The starting design was a 70-residue minibinder against an SseB protein N-terminal domain-containing protein from Comamonadaceae.

Target sequence: MSSDILTALESKLQSAQQGQCSAPELFEEMLASQIIVLLDKPIAEDGRWDPTARPLTLNSPNGFAVMALFTMHEKAAPWVQQAPAHVHALFVDFAWIVRGLAPQVGLVINPGDALGLELQPETAQKLAVAARNLPTA

Starting binder: MSAARYEIIPENEPVRREIDRRMREAKRTEDPEERRRLFREIRRLLRENPGLGYLQMFLDALEEEYRRRQ

Predicted structure:
């Protein structure tokens, strides 16, 4: 029943693709969202991301590496089929991801999906600055 | 239909082992300059190996921990 209902982030992604949401509005929603990362080792018992668990990482056709992120499990499913070790889904704060991302690495939300968005490394770094400057409220 | 052509990046095990070794050394040393040198070396390896770039978020957390202990 809920498979046809968009998350808040997915609604913003759809709106942005239709020209009905500005990039700053979309980025604000992303920075407030949790998002799925697919890891190649089990989630730790305390629910934390153990550094030995590597996230699904892809070469973008645009010439840089990206960490793959997913708005919901359904968007991740085709990738588990291609990368079977990456079955371990963890919800993480998008802001935490982007603050820690290496400067030459980008992000891709929902790779290959209609509600997909690629962020080149330079854009991800601007979001990292924004994440560090967010007020607490 | 979307047809994004993303290719999976395999893990670079030799580089990962080298990063792990330097990380262990950084945790053991009591010399702040040696620790800073080791962290710089690790950051270089992460820049050269983007498929391991996610490790930077954990390195940043560890460096922050050592900063607080001063």
């Amino acid at each position: 029943m809920s498979s046809d209902i968009l998350t808040a982030l997915e609604s913003k992604l759809q709106s942005a693709q239709q020209g009905q949401c500005s990039a700053p509005e979309l980025f604000e929603e992303m920075l407030a969202s949790q998002i799925i990362v697919l890891l190649d080792k089990p989630i730790a018992e305390d629910g934390r991301w153990d550094p030995t668990a590597r996230p699904l990482t892809l070469n973008s056709p645009n010439g840089f590496a990206v960490m793959a992120l997913f708005t919901m499990h359904e968007k991740a499913a085709p990738w588990v089929q291609q990368a079977p070790a990456h079955v371990h889904a963890l919800f993480v704060d998008f802001a935490w991801i982007v603050r820690g991302l290496a400067p030459q690495v980008g992000l891709v939300i929902n790779p290959g999906d209609a509600l997909g968005l690629e962020l080149q490394p330079e854009t991800a770094q601007k979001l990292a600055v924004a994440a560090r400057n967010l007020p607490t409220a | 239909m979307s047809a994004a052509r993303y290719e999976i990046i395999p893990e670079n095990e030799p580089v990962r082992r080298e990063i792990d070794r330097r990380m262990r050394e950084a945790k053991r040393t009591e010399d702040p300059e040696e620790r800073r040198r080791l962290f710089r070396e690790i950051r270089r390896l992460l820049r050269e190996n983007p498929g391991l770039g996610y490790l930077q978020m954990f390195l940043d957390a560890l460096e922050e921990e050592y900063r607080r202990r001063q």

The binder met the target mainly through a loop and a helix. Its N-terminal loop, from Y6 to I9, lay along a target strand and formed backbone hydrogen bonds with the target's T57 and N59. Its third helix set Y54, M57 and F58 against a surface that included the target's W49, P51 and W96, while the end of its second helix reached the target's Q104.

All structures and binding effects here are model predictions, and experiments might show something different. Each design was made from the best one so far, the incumbent, and compared with it.

## Design 1: L52->S

L52->S, in the binder's third helix, was predicted to be damaging. Leucine had only grazed the target's R54, and serine formed a backbone hydrogen bond with it. However, the binder's I9 lost its own hydrogen bond to that arginine, and both I8 and I9 lost some packing. The disturbed loop may have outweighed the gains, which included a salt bridge from the binder's R16 to the target's D40.

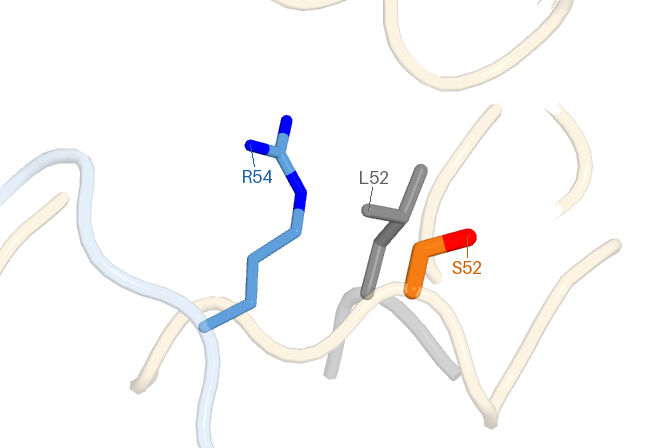
L52->S beside the target's R54, with the old side chain in gray, the new one in orange and target residues in blue. The close-ups each come from a single predicted structure, whose polar contacts are dashed; the text follows the consensus of the predictions, so the two can differ.

## Design 2: E11->L

The loop mutation E11->L was expected to hurt binding. Glutamate had rested against the target's R54, close to the like-charged D40. Leucine kept the packing and removed that apparent repulsion, so the contacts do not explain the result. Possibly a negative charge was useful so near the arginine.

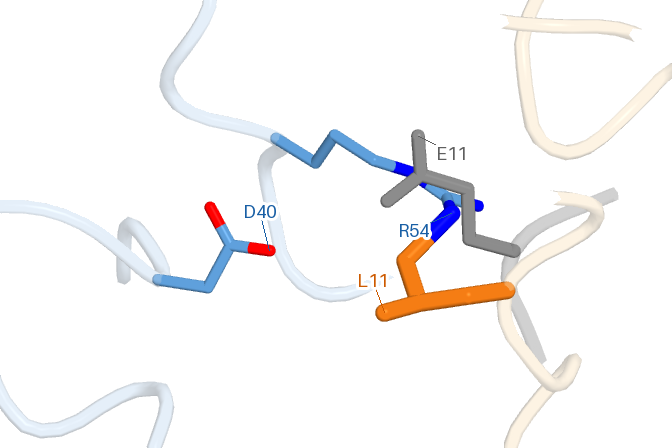
E11->L with the target's D40 and R54.

## Design 3: E7->I and Y54->Q

Combining E7->I in the loop with Y54->Q in the third helix was predicted to be severely damaging, and the binder could no longer be placed reliably on the target. E7 had paired through its backbone with the target's N59. The binder's Y54 had covered the target's W49, A53, R54 and P55 and hydrogen-bonded to the backbone of P51. Losing that broad ring is a plausible cause, but neither mutation was tested alone.

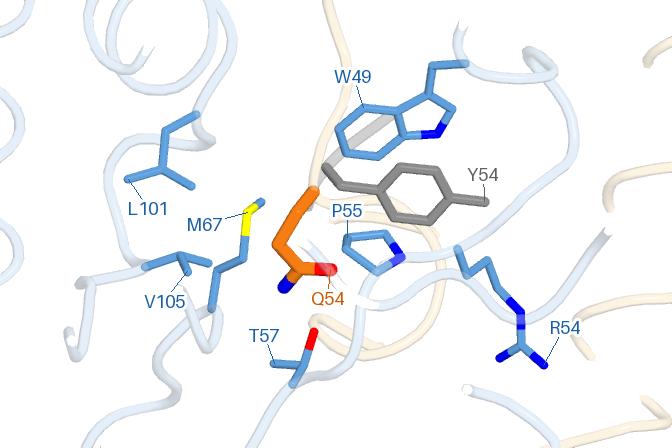
Y54->Q among the target's W49, R54, P55, T57, M67, L101 and V105.

## Design 4: Q56->M

Q56->M, also in the third helix, was predicted to be advantageous. Both side chains lay against the target's A102, but methionine offers a nonpolar surface that probably suits alanine's methyl group better than an amide does. The neighboring binder residue L55 also gained packing against the target's P51. This design became the incumbent, and M56 was carried forward.

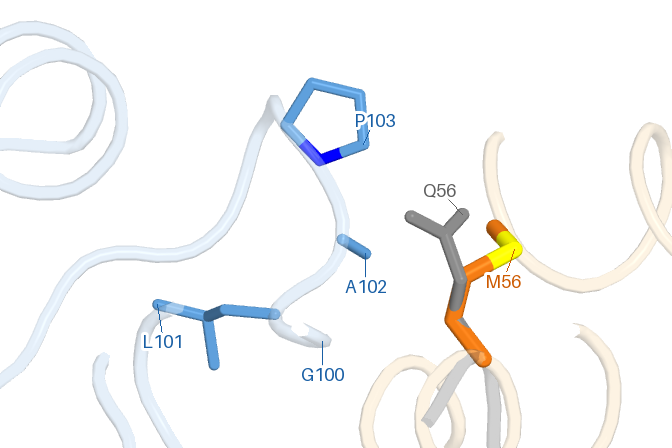
Q56->M beside the target's G100, L101, A102 and P103.

## Design 5: P50->R

A large drop in binding was expected from P50->R, at the start of the third helix. Proline had sat against the target's Q104. Arginine reached elsewhere, hydrogen-bonding to the target's N59 and the backbone of G63 and leaning on F64. Meanwhile the binder's R47 lost its backbone bond to Q104, and I8 left the target's A83. Proline's rigidity may have helped to position the turn between the helices.

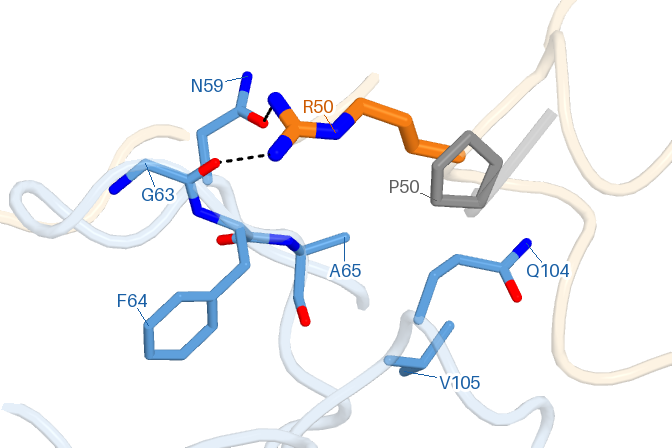
P50->R with the target's N59, G63, F64, A65, Q104 and V105.

## Design 6: E11->R and M56->R

Together, E11->R in the loop and M56->R in the third helix were predicted to be highly damaging. R11 replaced the like-charge pairing at the target's D40 with a salt bridge. R56 kept contact with the target's A102, added P103 and hydrogen-bonded to the backbone of L101, but brought its positive charge near R132. The binder's I9 also lost its bond to the target's R54. Repulsion may have contributed, though this design alone could not separate the mutations.

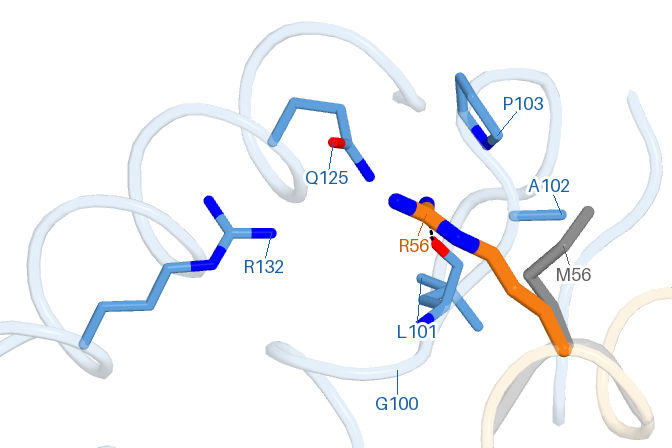
M56->R near the target's G100, L101, A102, P103, Q125 and R132.

## Design 7: G51->Y

G51->Y, early in the third helix, was expected to hurt badly. Glycine's backbone had hydrogen-bonded to the target's R54, whereas tyrosine lost that bond and only brushed the target's T57 and A65. The binder's Y54 also lost its packing on the target's W49 and its bond to P51. A bulky ring probably kept the helix from settling as closely.

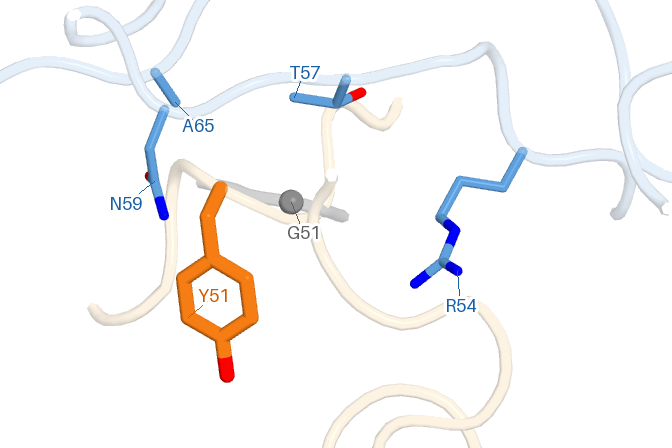
G51->Y with the target's R54, T57, N59 and A65.

## Design 8: Y6->F

The loop mutation Y6->F was predicted to be tolerated, with no clear change, so the incumbent stayed. Tyrosine had nestled among the target's L58, S60, P61, V66, W79, V108, P111 and E118, and had hydrogen-bonded to E118. Phenylalanine gave up that bond and the W79 contact but kept the rest, while the binder's I8 picked up W79. The ring appeared to matter more than its hydroxyl.

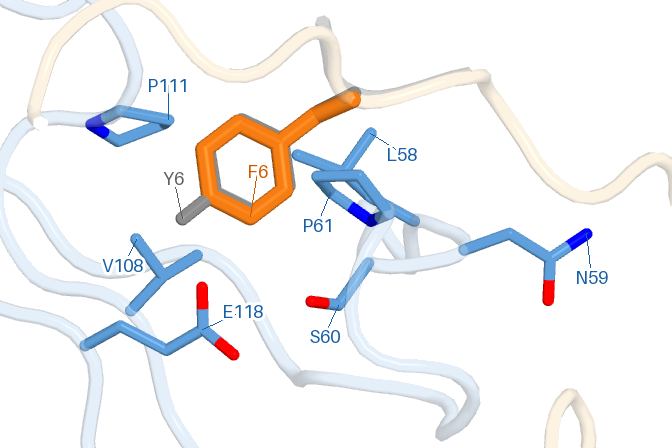
Y6->F among the target's L58, N59, S60, P61, V108, P111 and E118.

## Design 9: M57->D

The prediction for M57->D, in the third helix, was strongly damaging. Methionine had packed against the target's W49, W96, I97 and G100, with a backbone hydrogen bond to G100. Aspartate kept only the packing on G100, and the binder's L46 and R47 lost their bonds to the target's Q104. A short, charged side chain that prefers water was probably a poor fit for this hydrophobic patch.

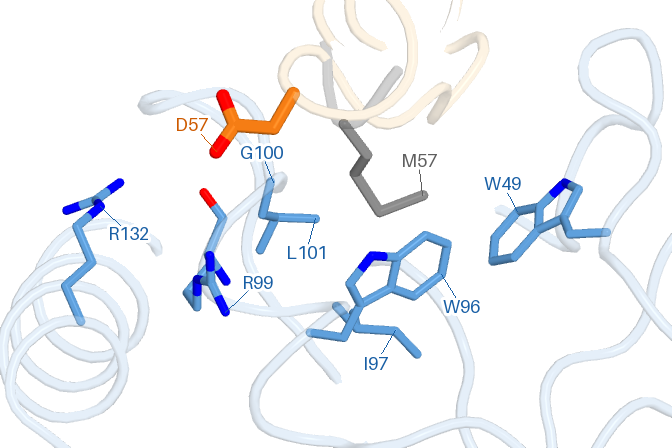
M57->D with the target's W49, W96, I97, R99, G100, L101 and R132.

## Design 10: P10->R

P10->R, in the loop, was expected to hurt. Neither residue made more than slight contact with the target's R54, and the only contact lost was between the binder's I8 and the target's A83. That explains little, although proline may have helped by stiffening the loop.

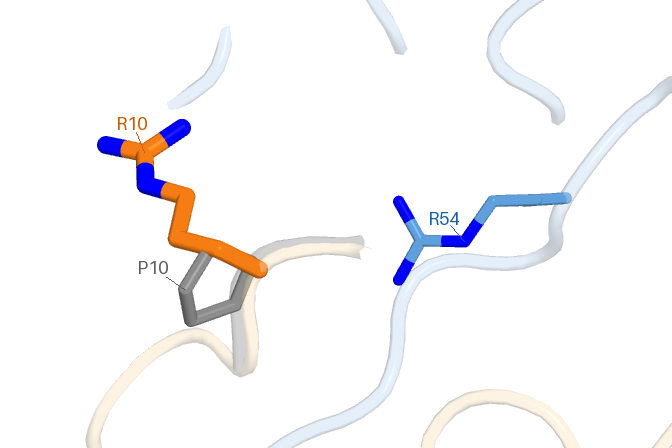
P10->R beside the target's R54.

## Design 11: G51->T

Back in the third helix, G51->T was predicted to do heavy damage. Threonine packed against the target's T57 but lost glycine's backbone bond to the target's R54, and the binder's M57 lost its bond to the target's G100. Since threonine fared poorly just as tyrosine had, even a modest side chain seemed to unsettle the helix here.

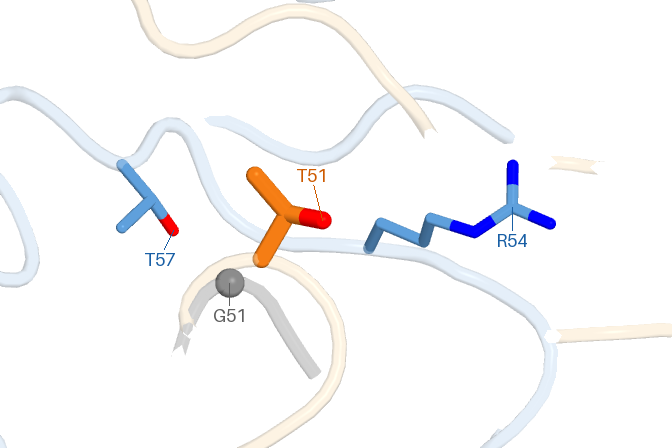
G51->T with the target's R54 and T57.

## Design 12: Y6->V

Y6->V in the loop was expected to hurt greatly, and it left the binder with no dependable position on the target. Valine is hydrophobic, but it was probably too short to fill the site that tyrosine had occupied around the target's L58, V66 and P111. Alongside the tolerated phenylalanine, this suggested that size and shape mattered as well as hydrophobicity.

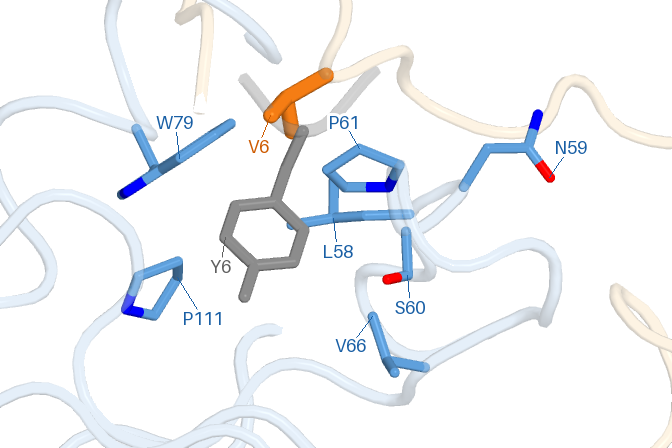
Y6->V among the target's L58, N59, S60, P61, V66, W79 and P111.

## Design 13: I9->M and G51->P

Pairing I9->M in the loop with G51->P in the third helix was predicted to be very damaging. Methionine preserved isoleucine's backbone pairing with the target's T57 and its packing on T57, L58, N59 and A65. Proline made only faint contact with T57. Both binder positions lost their backbone bonds to the target's R54. The result fitted the earlier replacements of glycine, but methionine's share remained unknown.

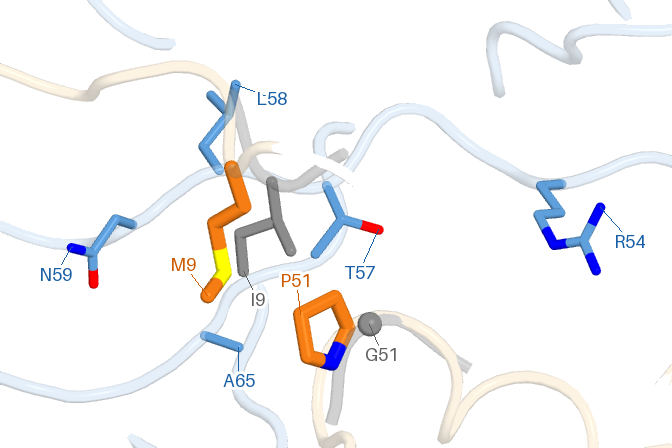
I9->M and G51->P with the target's R54, T57, L58, N59 and A65.

## Design 14: A4->I and R16->F

Binding was expected to suffer from A4->I in the loop together with R16->F in the first helix. Binder position 4 had no lasting contact before or after. In the incumbent, R16 had only skimmed the target's P51 and T52, whereas phenylalanine packed on the target's T52 and R54. The binder's E13 gained a salt bridge to that arginine, but I9 and E11 lost contacts with it. Rearrangement there may have been costly, though neither mutation was isolated.

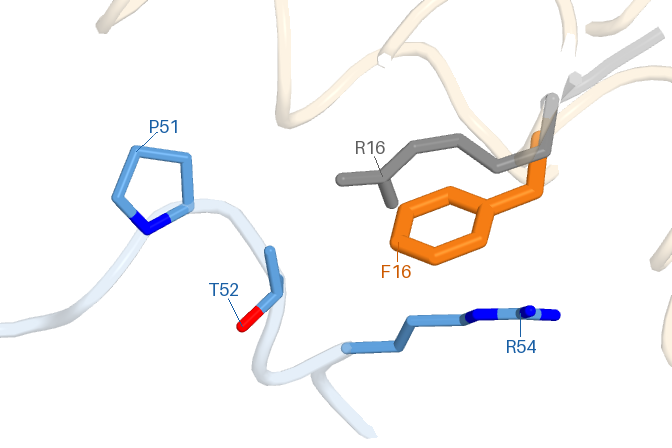
R16->F beside the target's P51, T52 and R54.

## Design 15: Y6->R

Y6->R, in the loop, was predicted to be damaging, though not severely. Arginine formed a salt bridge with the target's E118 and still lay against L58 and V108, but it lost the rest of tyrosine's packing. Its length and charge may explain why it fared better than valine while falling short of either aromatic ring.

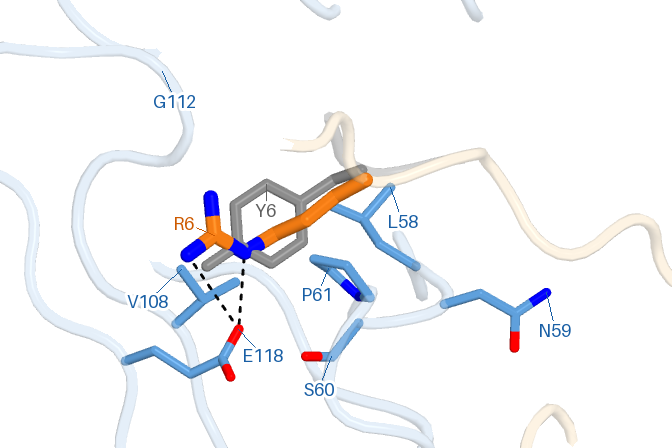
Y6->R with the target's L58, N59, S60, P61, V108, G112 and E118.

## Design 16: E48->R and F58->L

E48->R in the second helix and F58->L in the third were jointly expected to hurt substantially. Glutamate had lightly touched the target's Q104, and arginine found no stable partner. Leucine met the same target residues as phenylalanine, W49, P51 and W96, though perhaps less snugly. Farther away, the binder's I8 and I9 lost some packing, and I9 lost its bond to the target's R54. The contacts did not show which mutation was responsible.

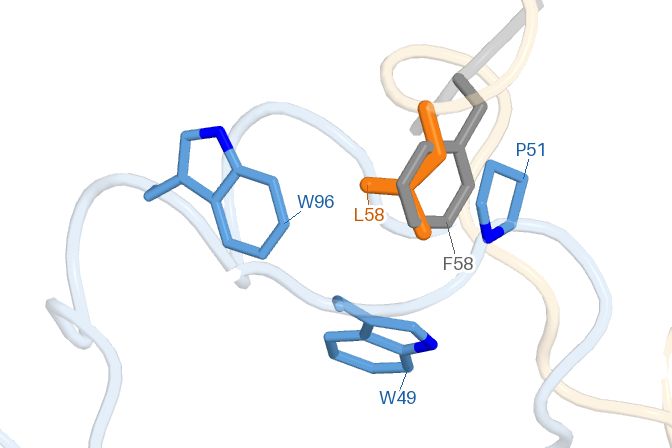
F58->L against the target's W49, P51 and W96.

## Design 17: E48->Q

E48->Q, in the second helix, was predicted to be tolerated and left the incumbent in place. Glutamine, like glutamate, had only marginal contact with the target's Q104. The negative charge seemed dispensable at this edge of the interface.

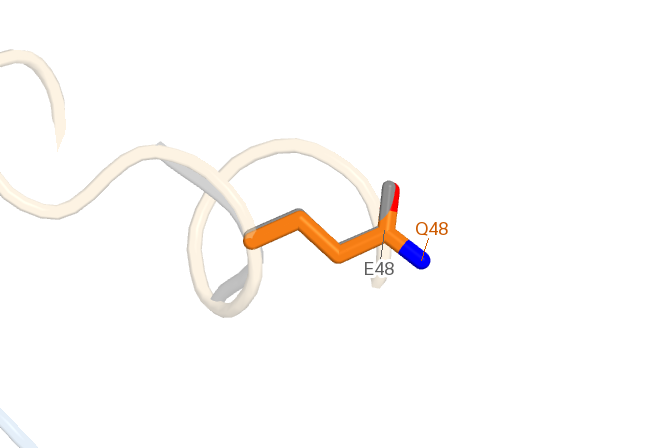
E48->Q, with no target residue close enough to be drawn.

## Design 18: E11->R

On its own, the loop mutation E11->R was expected to hurt. It formed a salt bridge with the target's D40 but placed a positive charge near the target's R54, which lost its hydrogen bonds to the backbones of the binder's I9 and G51. As with leucine, relieving the apparent repulsion from D40 brought no net benefit. The predicted loss was smaller than in design 6, suggesting that M56->R had added a cost of its own.

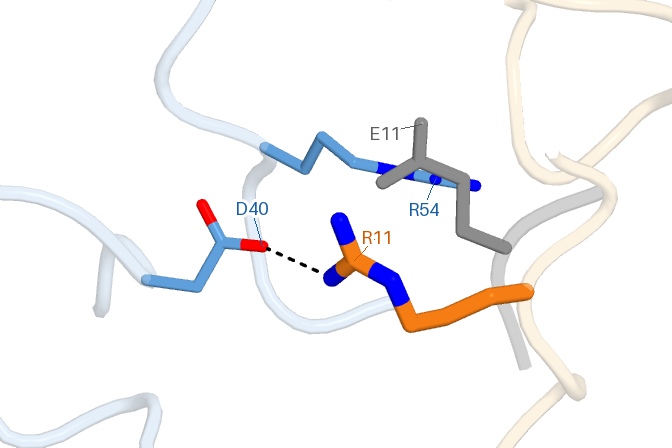
E11->R with the target's D40 and R54.

## Design 19: R5->I and L52->W

The combination of R5->I in the loop and L52->W in the third helix was predicted to be advantageous. Isoleucine, like the arginine before it, hardly touched the target's N59 and P61. Tryptophan packed against the target's R54, which leucine had only grazed, while the binder's I8 lost contact with the target's A83. A broad aromatic face suits arginine's flat, charged end, making W52 a plausible source of the gain, but neither mutation was tested alone. Both were kept in the new incumbent.

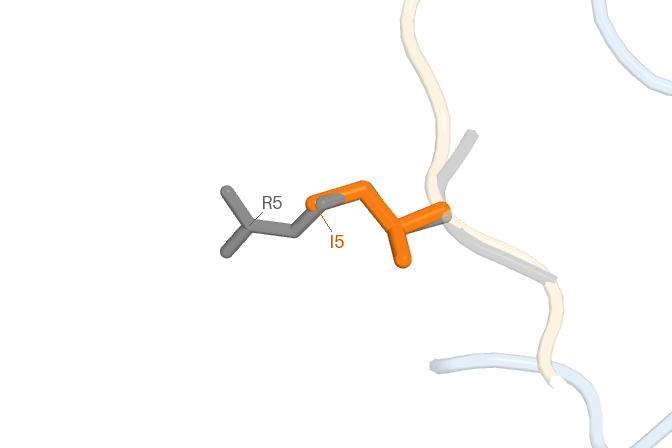
R5->I, with no target residue near enough to be shown.

## What the predictions favor

The best design overall carried R5->I, L52->W and Q56->M. It was predicted to bind far better than the starting design, with a confidently modelled interface.

Final binder: MSAAIYEIIPENEPVRREIDRRMREAKRTEDPEERRRLFREIRRLLRENPGWGYLMMFLDALEEEYRRRQ

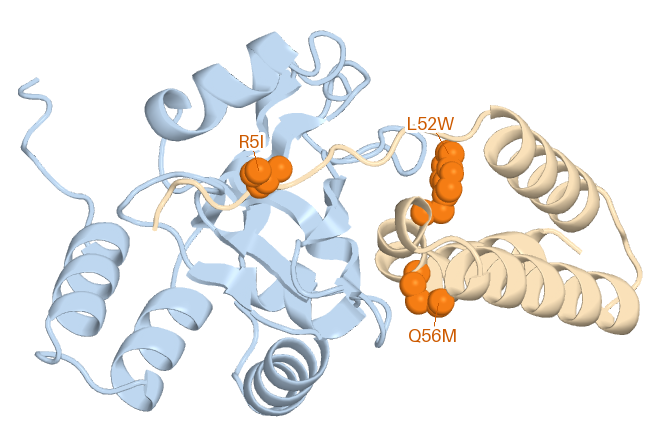
The whole final complex, with the target in pale blue, the binder in pale orange and the side chains that differ from the start as orange spheres.

In the binder's loop, the predictions favored an aromatic ring at position 6, either tyrosine or phenylalanine, to fill the site around the target's L58, V66 and P111. Next to it, E7 and I9 paired with the target's strand through their backbones, while I8 and I9 supplied hydrophobic packing. Proline at position 10 and glutamate at 11 did better than the replacements tried.

In the third helix, the predictions favored proline at 50, glycine at 51 and methionine at both 56 and 57, the latter reaching the target's W49 and W96. The best design also kept aromatic rings at 54 and 58 and gained one at 52, although the evidence for each came from paired mutations. Around the target's R54, it combined that tryptophan with backbone hydrogen bonds from binder positions 9, 10 and 51.

The predictions argued against valine or arginine at binder position 6, added bulk at 51, aspartate at 57 and probably arginine at 56. A new salt bridge or hydrogen bond was repeatedly not enough when existing packing or backbone bonds were lost with it.